Engineer: The target is elongation factor 1-beta from Aeropyrum pernix.

Target sequence: MARVAVVVKVYPDDVSIDPKTLAERIKSKLPSGYEVLAEGEEPIAFGLKALKLVIAMNEDTEGGTEEVEQLLKNIEGVQEVEVENVSRMQ

Starting minibinder: SPPATEEEAERFYEELVRLLRQASESELARILIRFHMRAERRGPVMRRAVQRAADLVHEERAAQ

Computed backbone of the complex, before any changes:
Amino acid sequence: MARVAVVVKVYPDDVSIDPKTLAERIKSKLPSGYEVLAEGEEPIAFGLKALKLVIAMNEDTEGGTEEVEQLLKNIEGVQEVEVENVSRMQ
Amino acid sequence: SPPATEEEAERFYEELVRLLRQASESELARILIRFHMRAERRGPVMRRAVQRAADLVHEERAAQ
Repeated sequence: MARVAVVVKVYPDDVSIDPKTLAERIKSKLPSGYEVLAEGEEPIAFGLKALKLVIAMNEDTEGGTEEVEQLLKNIEGVQEVEVENVSRMQ
Repeated sequence: SPPATEEEAERFYEELVRLLRQASESELARILIRFHMRAERRGPVMRRAVQRAADLVHEERAAQ
């Protein structure tokens, strides 16, 4: 089954939230078919940092990236989610 | 989106400073994220405006 790598930026809803906390919440709630391949941080301002993730998912997932975007937006402490890139994995 | 003008960036900066000065601690992230995401679509002049505004108010609040 071919997979795509989805690069997402996840914005916390509070300047004090550690991106690692969001990453752990996300990993604990991702359903099968989604896998976190990489994680990083992007400083914004005021100590606020965005979480950056690379998430693998099946290329033929119904609705494309919409499902994973909504799932991430529903995680506690997440304000907003932005898909930056989608590329096919080999 | 077309690149931001200097005038747009100045209005953007002024609005962000005003909002951050009035914000409670719980409102900061929402305001910063909204402006950051808009600036990312508009280019380096707008990104700089966000950083300038955030730095100014952050220093003001730290000094109090």

Analyst: All structures and effects on binding described here are computed, not measured.

Engineer: What comes of changing the binder's alanine 9 to leucine, glutamine 22 to asparagine and histidine 58 to glutamate?

Analyst: The candidate ranks about level with the start, which remains the incumbent. Positions 9 and 22, in helix 1, have no steady target contact before or after. In helix 3, Glu58 lies against the target's Phe46 as histidine did. The binder's Glu40 gains a salt bridge to target Lys9 but also nears target Glu42, so attraction and repulsion may offset each other.

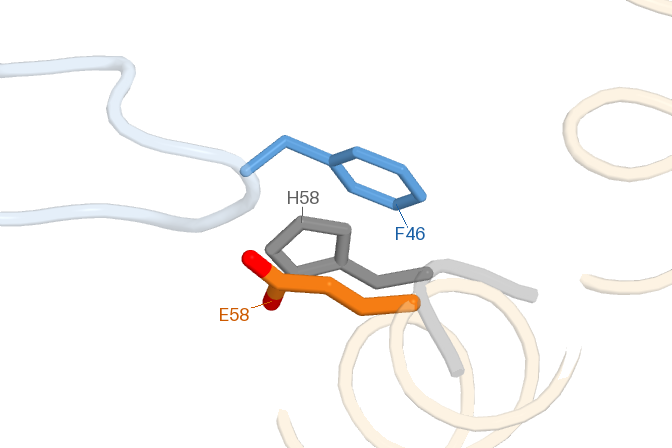
Histidine 58 to glutamate beside target Phe46, with the old side chain gray, the new one orange and the target blue. The close-ups each come from a single predicted structure, whose polar contacts are dashed; the description keeps to bonds found in a majority of the models.

Engineer: How about alanine 29 to phenylalanine, histidine 58 to tryptophan and arginine 61 to tyrosine?

Analyst: That ranks far lower, with no reliable placement on the target. Ala29, in helix 2, sat against the target's loop residues Asp13 and Asp14, while His58 and Arg61 met its Phe46. Bulky rings may crowd these sites, but the blame cannot be assigned to any one.

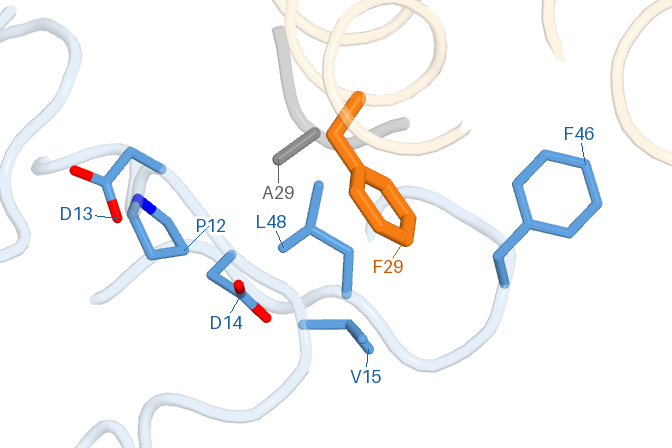
Alanine 29 to phenylalanine, with target residues including Asp13, Asp14 and Leu48.

Engineer: And just alanine 9 to leucine with histidine 58 to glutamate?

Analyst: The ranking hardly moves. Leu9 stays off the target, and Glu58 keeps the contact with its Phe46. Binder Glu40 again pairs with target Lys9, now near both Glu42 and Glu82. Binder Ala29 loses target Asp13, and Arg61 loses Phe46, at no evident net cost. Neither substitution is kept.

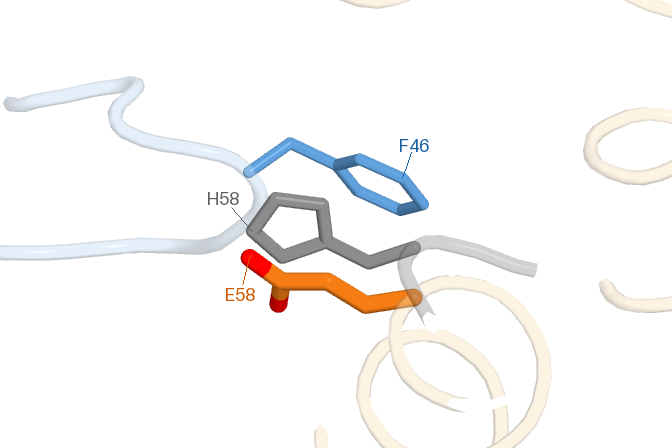
Histidine 58 to glutamate, next to the target's Phe46.

Engineer: What about isoleucine 33 to phenylalanine, methionine 37 to histidine and arginine 61 to valine?

Analyst: This candidate ranks much lower, and how it docks is uncertain. In helix 2, Ile33 lay against the target's Tyr11, Leu48 and Gln79, and Met37 against its Tyr11 and Glu80. Rigid rings may fit those strands less well than aliphatic chains, and valine may be too short to reach target Phe46 as Arg61 did.

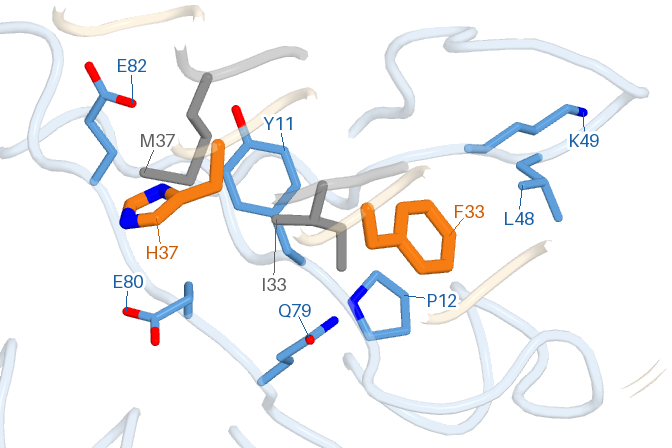
Isoleucine 33 to phenylalanine and methionine 37 to histidine, near target Tyr11, Leu48, Gln79 and Glu80.

Engineer: Suppose we change histidine 36 to alanine and glutamine 51 to alanine.

Analyst: It falls far below the incumbent. His36, in helix 2, covered the target's Tyr11 and Ile44, whereas Gln51, in helix 3, only grazed its Ile44 and Ala45. No dependable complex emerges for the alanines. Losing the histidine's packing is a plausible cause, though the pair does not isolate it.

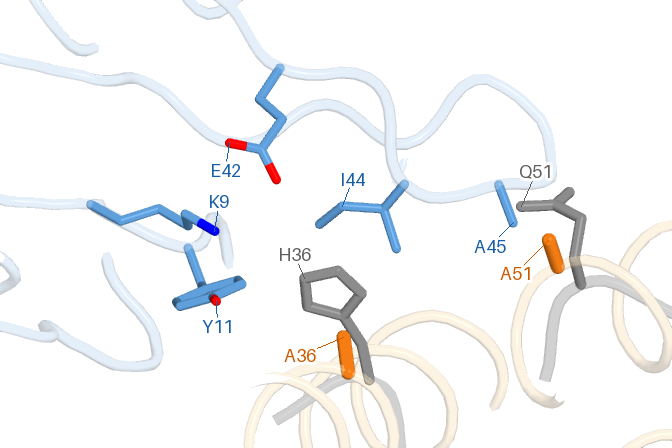
Histidine 36 to alanine and glutamine 51 to alanine, with target Tyr11, Glu42, Ile44 and Ala45.

Engineer: Leucine 20 to phenylalanine, together with histidine 58 to aspartate?

Analyst: A far lower ranking, with a docking too doubtful to read contacts from. Leu20, in helix 1, brushed the target's Phe46, and His58 rested on it. Phenylalanine might crowd that ring, while aspartate would bring a charge close with little nonpolar surface to offer.

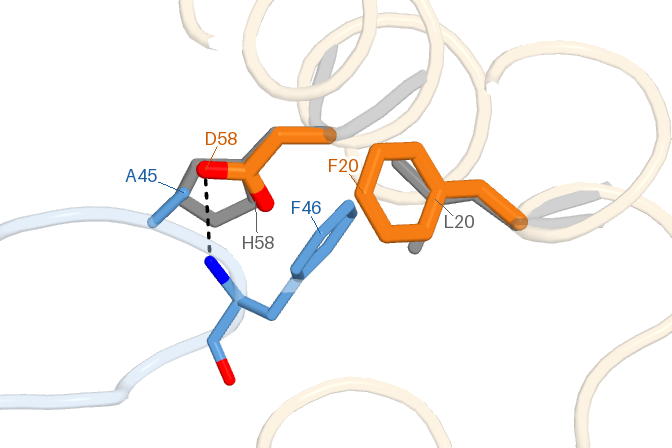
Histidine 58 to aspartate and leucine 20 to phenylalanine near target Ala45 and Phe46, with the old binder overlaid on the new pose.

Engineer: How do alanine 29 to histidine, methionine 37 to valine and arginine 61 to tryptophan fare?

Analyst: They rank much lower, and the binder finds no convincing position. Histidine may be too large where Ala29 met the target's Asp13 and Asp14. Valine lacks methionine's reach toward target Tyr11 and suits a helix less, and tryptophan adds bulk near target Phe46. Any of these could contribute.

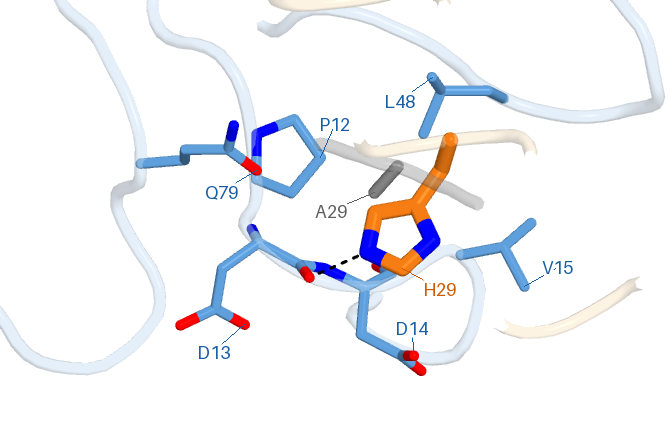
Alanine 29 to histidine, beside the target's Pro12, Asp13, Asp14 and Val15.

Engineer: What happens with alanine 4 to glutamate and histidine 58 to arginine?

Analyst: The candidate ranks slightly higher and becomes the incumbent. Position 4, in a loop, has no stable target contact either way. Arg58 still rests on target Phe46, and its long chain and flat, positive end can suit an aromatic ring. Binder Glu40 pairs with target Lys9 near Glu42, but that also happened in candidates that ranked level, so the contacts do not clearly explain the gain.

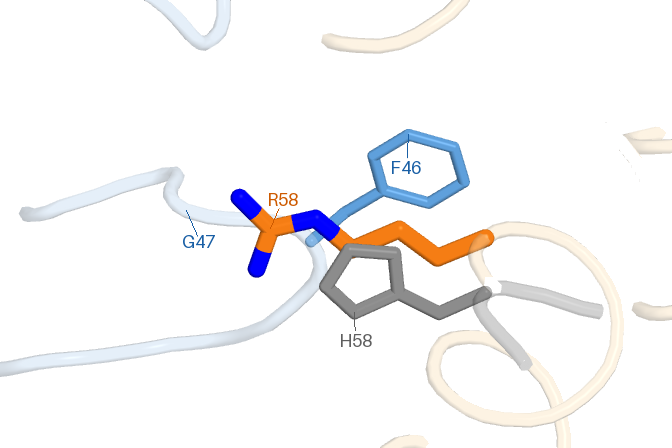
Histidine 58 to arginine, with target Phe46 and Gly47.

Engineer: From there, what about glutamine 22 to asparagine, leucine 28 to methionine and arginine 58 to glutamate?

Analyst: That ranks far lower. Asn22 stays clear of the target, and both Met28, in helix 2, and Glu58 retain contact with its Phe46. Other helix 2 contacts shift: Ala29 trades target Asp13 for Leu48, Ile33 loses target Gln79, and His36 gains a hydrogen bond to target Glu42. Asn22 and Glu58 were tolerated earlier, which casts suspicion on methionine.

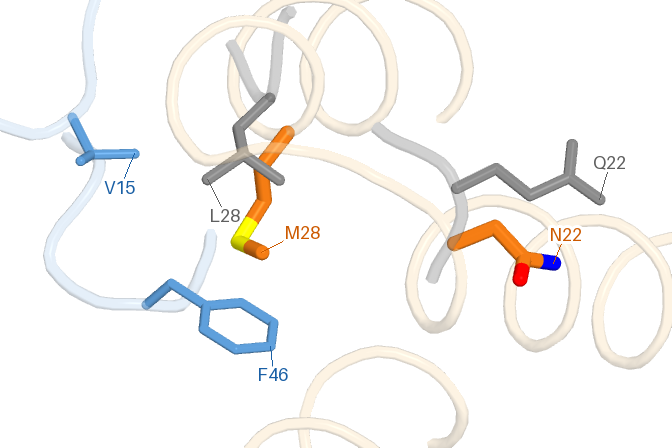
Leucine 28 to methionine and glutamine 22 to asparagine, with target Val15 and Phe46.

Engineer: And alanine 29 to valine, glutamine 51 to isoleucine and alanine 54 to phenylalanine?

Analyst: The result is a much lower rank. Val29 touches the target's Leu48 instead of Asp13 and Asp14. In helix 3, Ile51 now reaches target Phe46, and Phe54 meets it as alanine did, but the binder's Leu28 and Val57 lose it. The added bulk may displace that ring from its seat, and a new contact between binder Met37 and target Glu82 does not make up the loss.

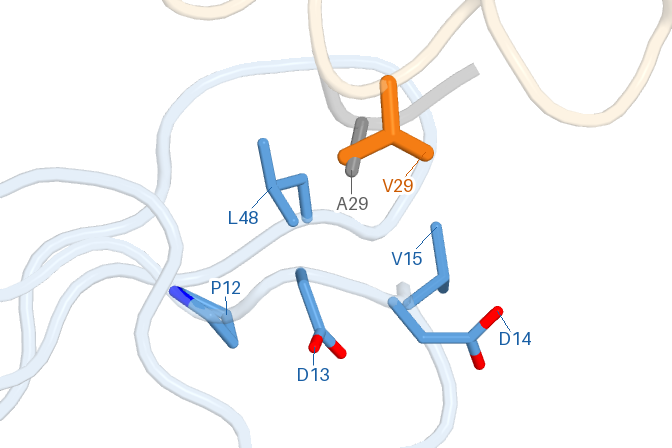
Alanine 29 to valine, near target Asp13, Asp14 and Leu48.

Engineer: What if we take only leucine 28 to methionine and arginine 58 to glutamate?

Analyst: It too ranks far lower, so the drop does not require Asn22. Both new residues touch target Phe46, and the shifts at binder positions 29, 33 and 36 recur. Binder Glu40 also loses its salt bridge to target Lys9, while Arg41 forms one with target Glu82. Branched leucine may seat helix 2 better than flexible methionine, although Arg58 is lost here as well.

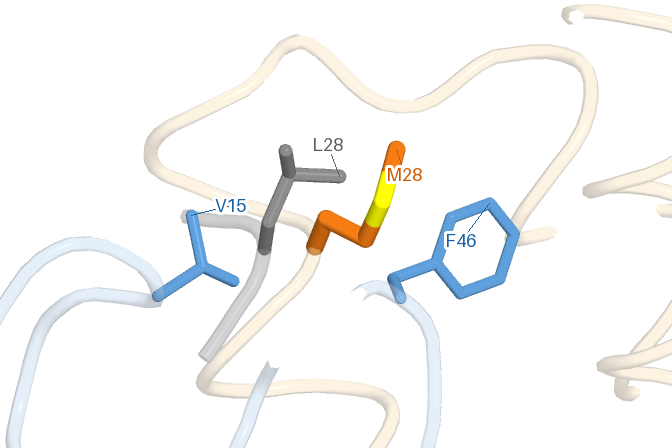
Leucine 28 to methionine, beside target Val15 and Phe46.

Engineer: How about valine 57 to tryptophan and arginine 58 to glycine?

Analyst: Much lower than the incumbent, without a trustworthy bound arrangement. Both original residues leaned on the target's Phe46 from helix 3. Tryptophan may overfill valine's space, while glycine removes a side chain and tends to weaken a helix.

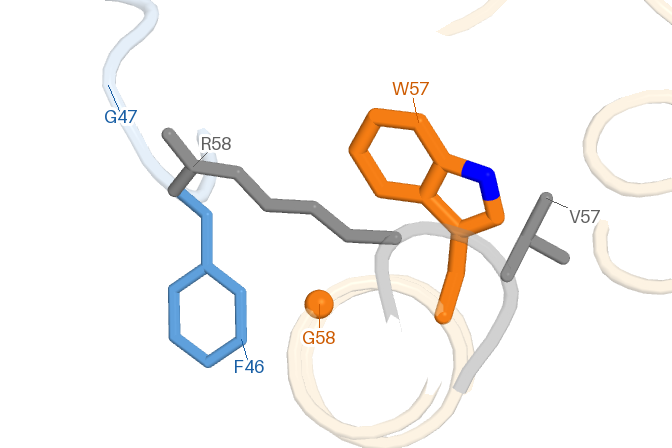
Arginine 58 to glycine and valine 57 to tryptophan, with target Phe46 and Gly47.

Engineer: Arginine 47 to glutamine, with arginine 58 to glutamate?

Analyst: This ranks a little higher, and both substitutions carry forward. Position 47, in helix 3, has no lasting target contact as either residue. Glu58 keeps the packing on target Phe46 and adds a hydrogen bond to its backbone, where a carboxylate can accept from the amide. Binder Leu20 also settles on Phe46, His36 hydrogen bonds to target Glu42, and Met37 reaches target Glu82. Glu58 has appeared in level and much lower candidates, so any benefit seems to depend on the accompanying substitutions.

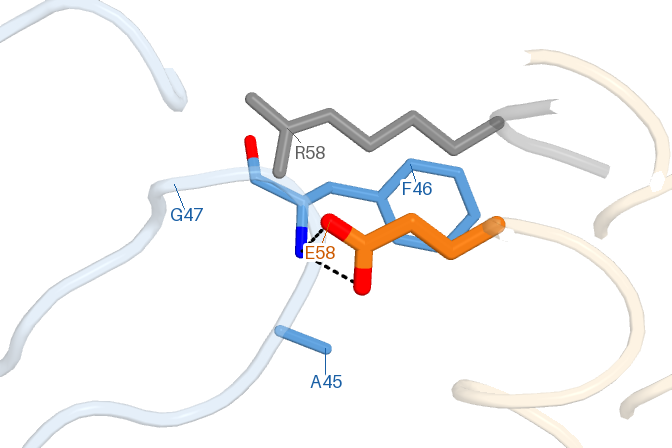
Arginine 58 to glutamate, alongside target Ala45, Phe46 and Gly47.

Engineer: What follows from leucine 20 to tryptophan and arginine 30 to threonine?

Analyst: The rank is far lower, and the binder's placement is unresolved. Leu20 lay against target Phe46, while Arg30, in helix 2, only skimmed target Gln79. As with phenylalanine earlier, a ring at position 20 may be too large, though neither was tried alone. Threonine may also weaken the helix.

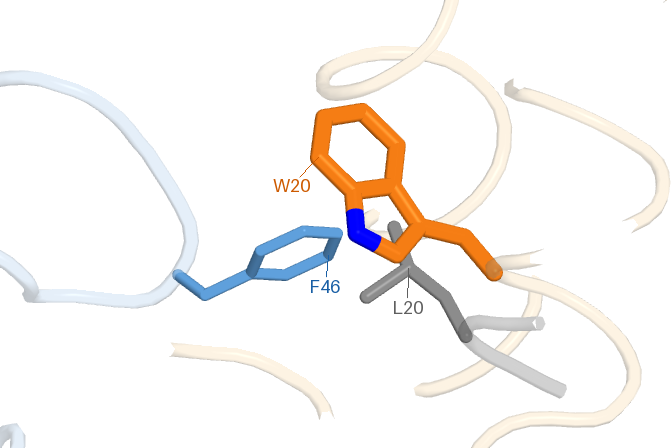
Leucine 20 to tryptophan, next to target Phe46.

Engineer: And threonine 5 to serine, alanine 9 to leucine and valine 50 to phenylalanine?

Analyst: The candidate ranks higher and takes over as incumbent. Loop position 5 and helix position 9 remain off the interface. In helix 3, Val50 had no steady target contact, but Phe50 reaches the target's Ile44, a good hydrophobic match. Binder His36 gains a hydrogen bond to target Tyr11, while Met37 loses target Glu82. Phe50 is the likeliest contributor, but it is not tested separately.

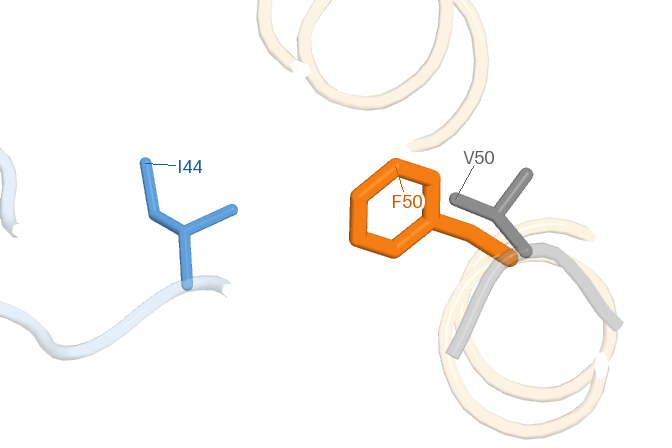
Valine 50 to phenylalanine, beside target Ile44.

Engineer: What about histidine 36 to serine and methionine 37 to arginine?

Analyst: The ranking is essentially unchanged, so the incumbent stays. Ser36 gives up the hydrogen bonds to target Tyr11 and Glu42 and the packing on Tyr11, and scarcely reaches Ile44. Arg37 still lies on target Tyr11 and forms salt bridges with Glu80 and Glu82. Binder Ala29, Phe50 and Ala54 gain packing, while Gln51 and Glu58 lose hydrogen bonds to the target's backbone. The gains and losses may cancel.

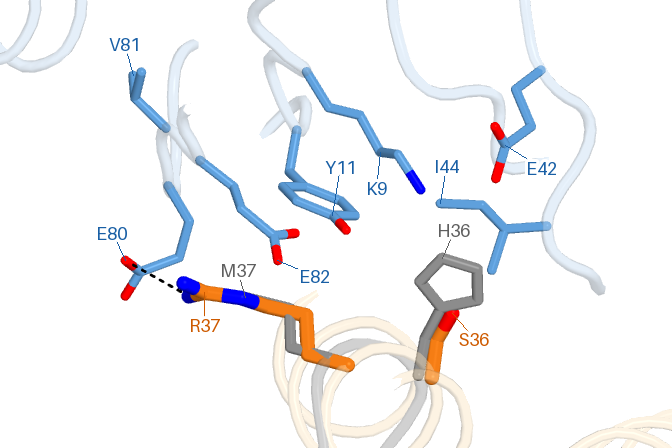
Methionine 37 to arginine and histidine 36 to serine, with target Tyr11, Glu42, Ile44, Glu80 and Glu82.

Engineer: Which design is best overall?

Analyst: The one carrying Glu4, Ser5, Leu9, Gln47, Phe50 and Glu58. It ranks far higher than the start, and its interface is predicted with confidence.

Final sequence: SPPESEEELERFYEELVRLLRQASESELARILIRFHMRAERRGPVMQRAFQRAADLVEEERAAQ

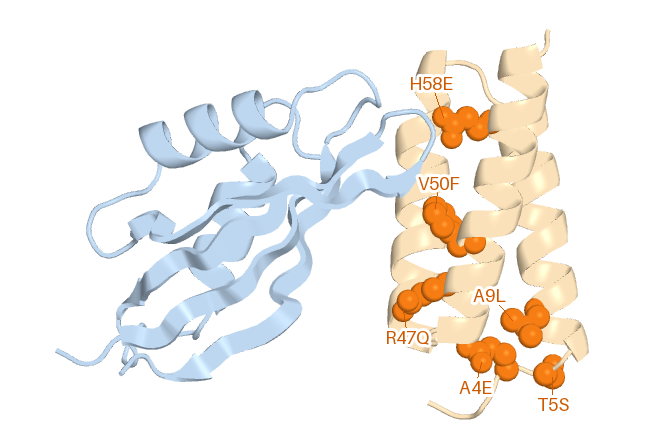
The final complex, with the target pale blue, the binder pale orange and side chains that differ from the start as orange spheres.

Engineer: So what does this target want from a binder?

Analyst: The predictions favor surrounding the target's Phe46 with the binder's aliphatic Leu20, Leu28, Leu32 and Val57, edged by Arg61 and Glu58. Position 58 also accepts histidine or arginine, but glutamate can hydrogen bond to the target's backbone. Small Ala29 appears to suit the target's Asp13 and Asp14 loop.

Along the target's strands, they favor binder Ile33 and Met37 on Tyr11, and His36 hydrogen bonding to Tyr11 and Glu42, with Ser36 plus Arg37 as a comparable alternative. Target Ile44 takes an aromatic ring from binder Phe50 and a backbone hydrogen bond from Gln51. Binder Glu40 pairs with target Lys9, though nearby target glutamates may blunt the benefit.

They disfavor candidates with larger residues at binder position 29, methionine at 28, or aromatic rings at 20, 33, 54, 57 or 61, as well as those with alanine at 36, or glycine or aspartate at 58. These warnings are inferred from combined substitutions. Together they suggest keeping the close fit around target Phe46 and adding hydrophobic bulk where there seems to be room, beside target Ile44.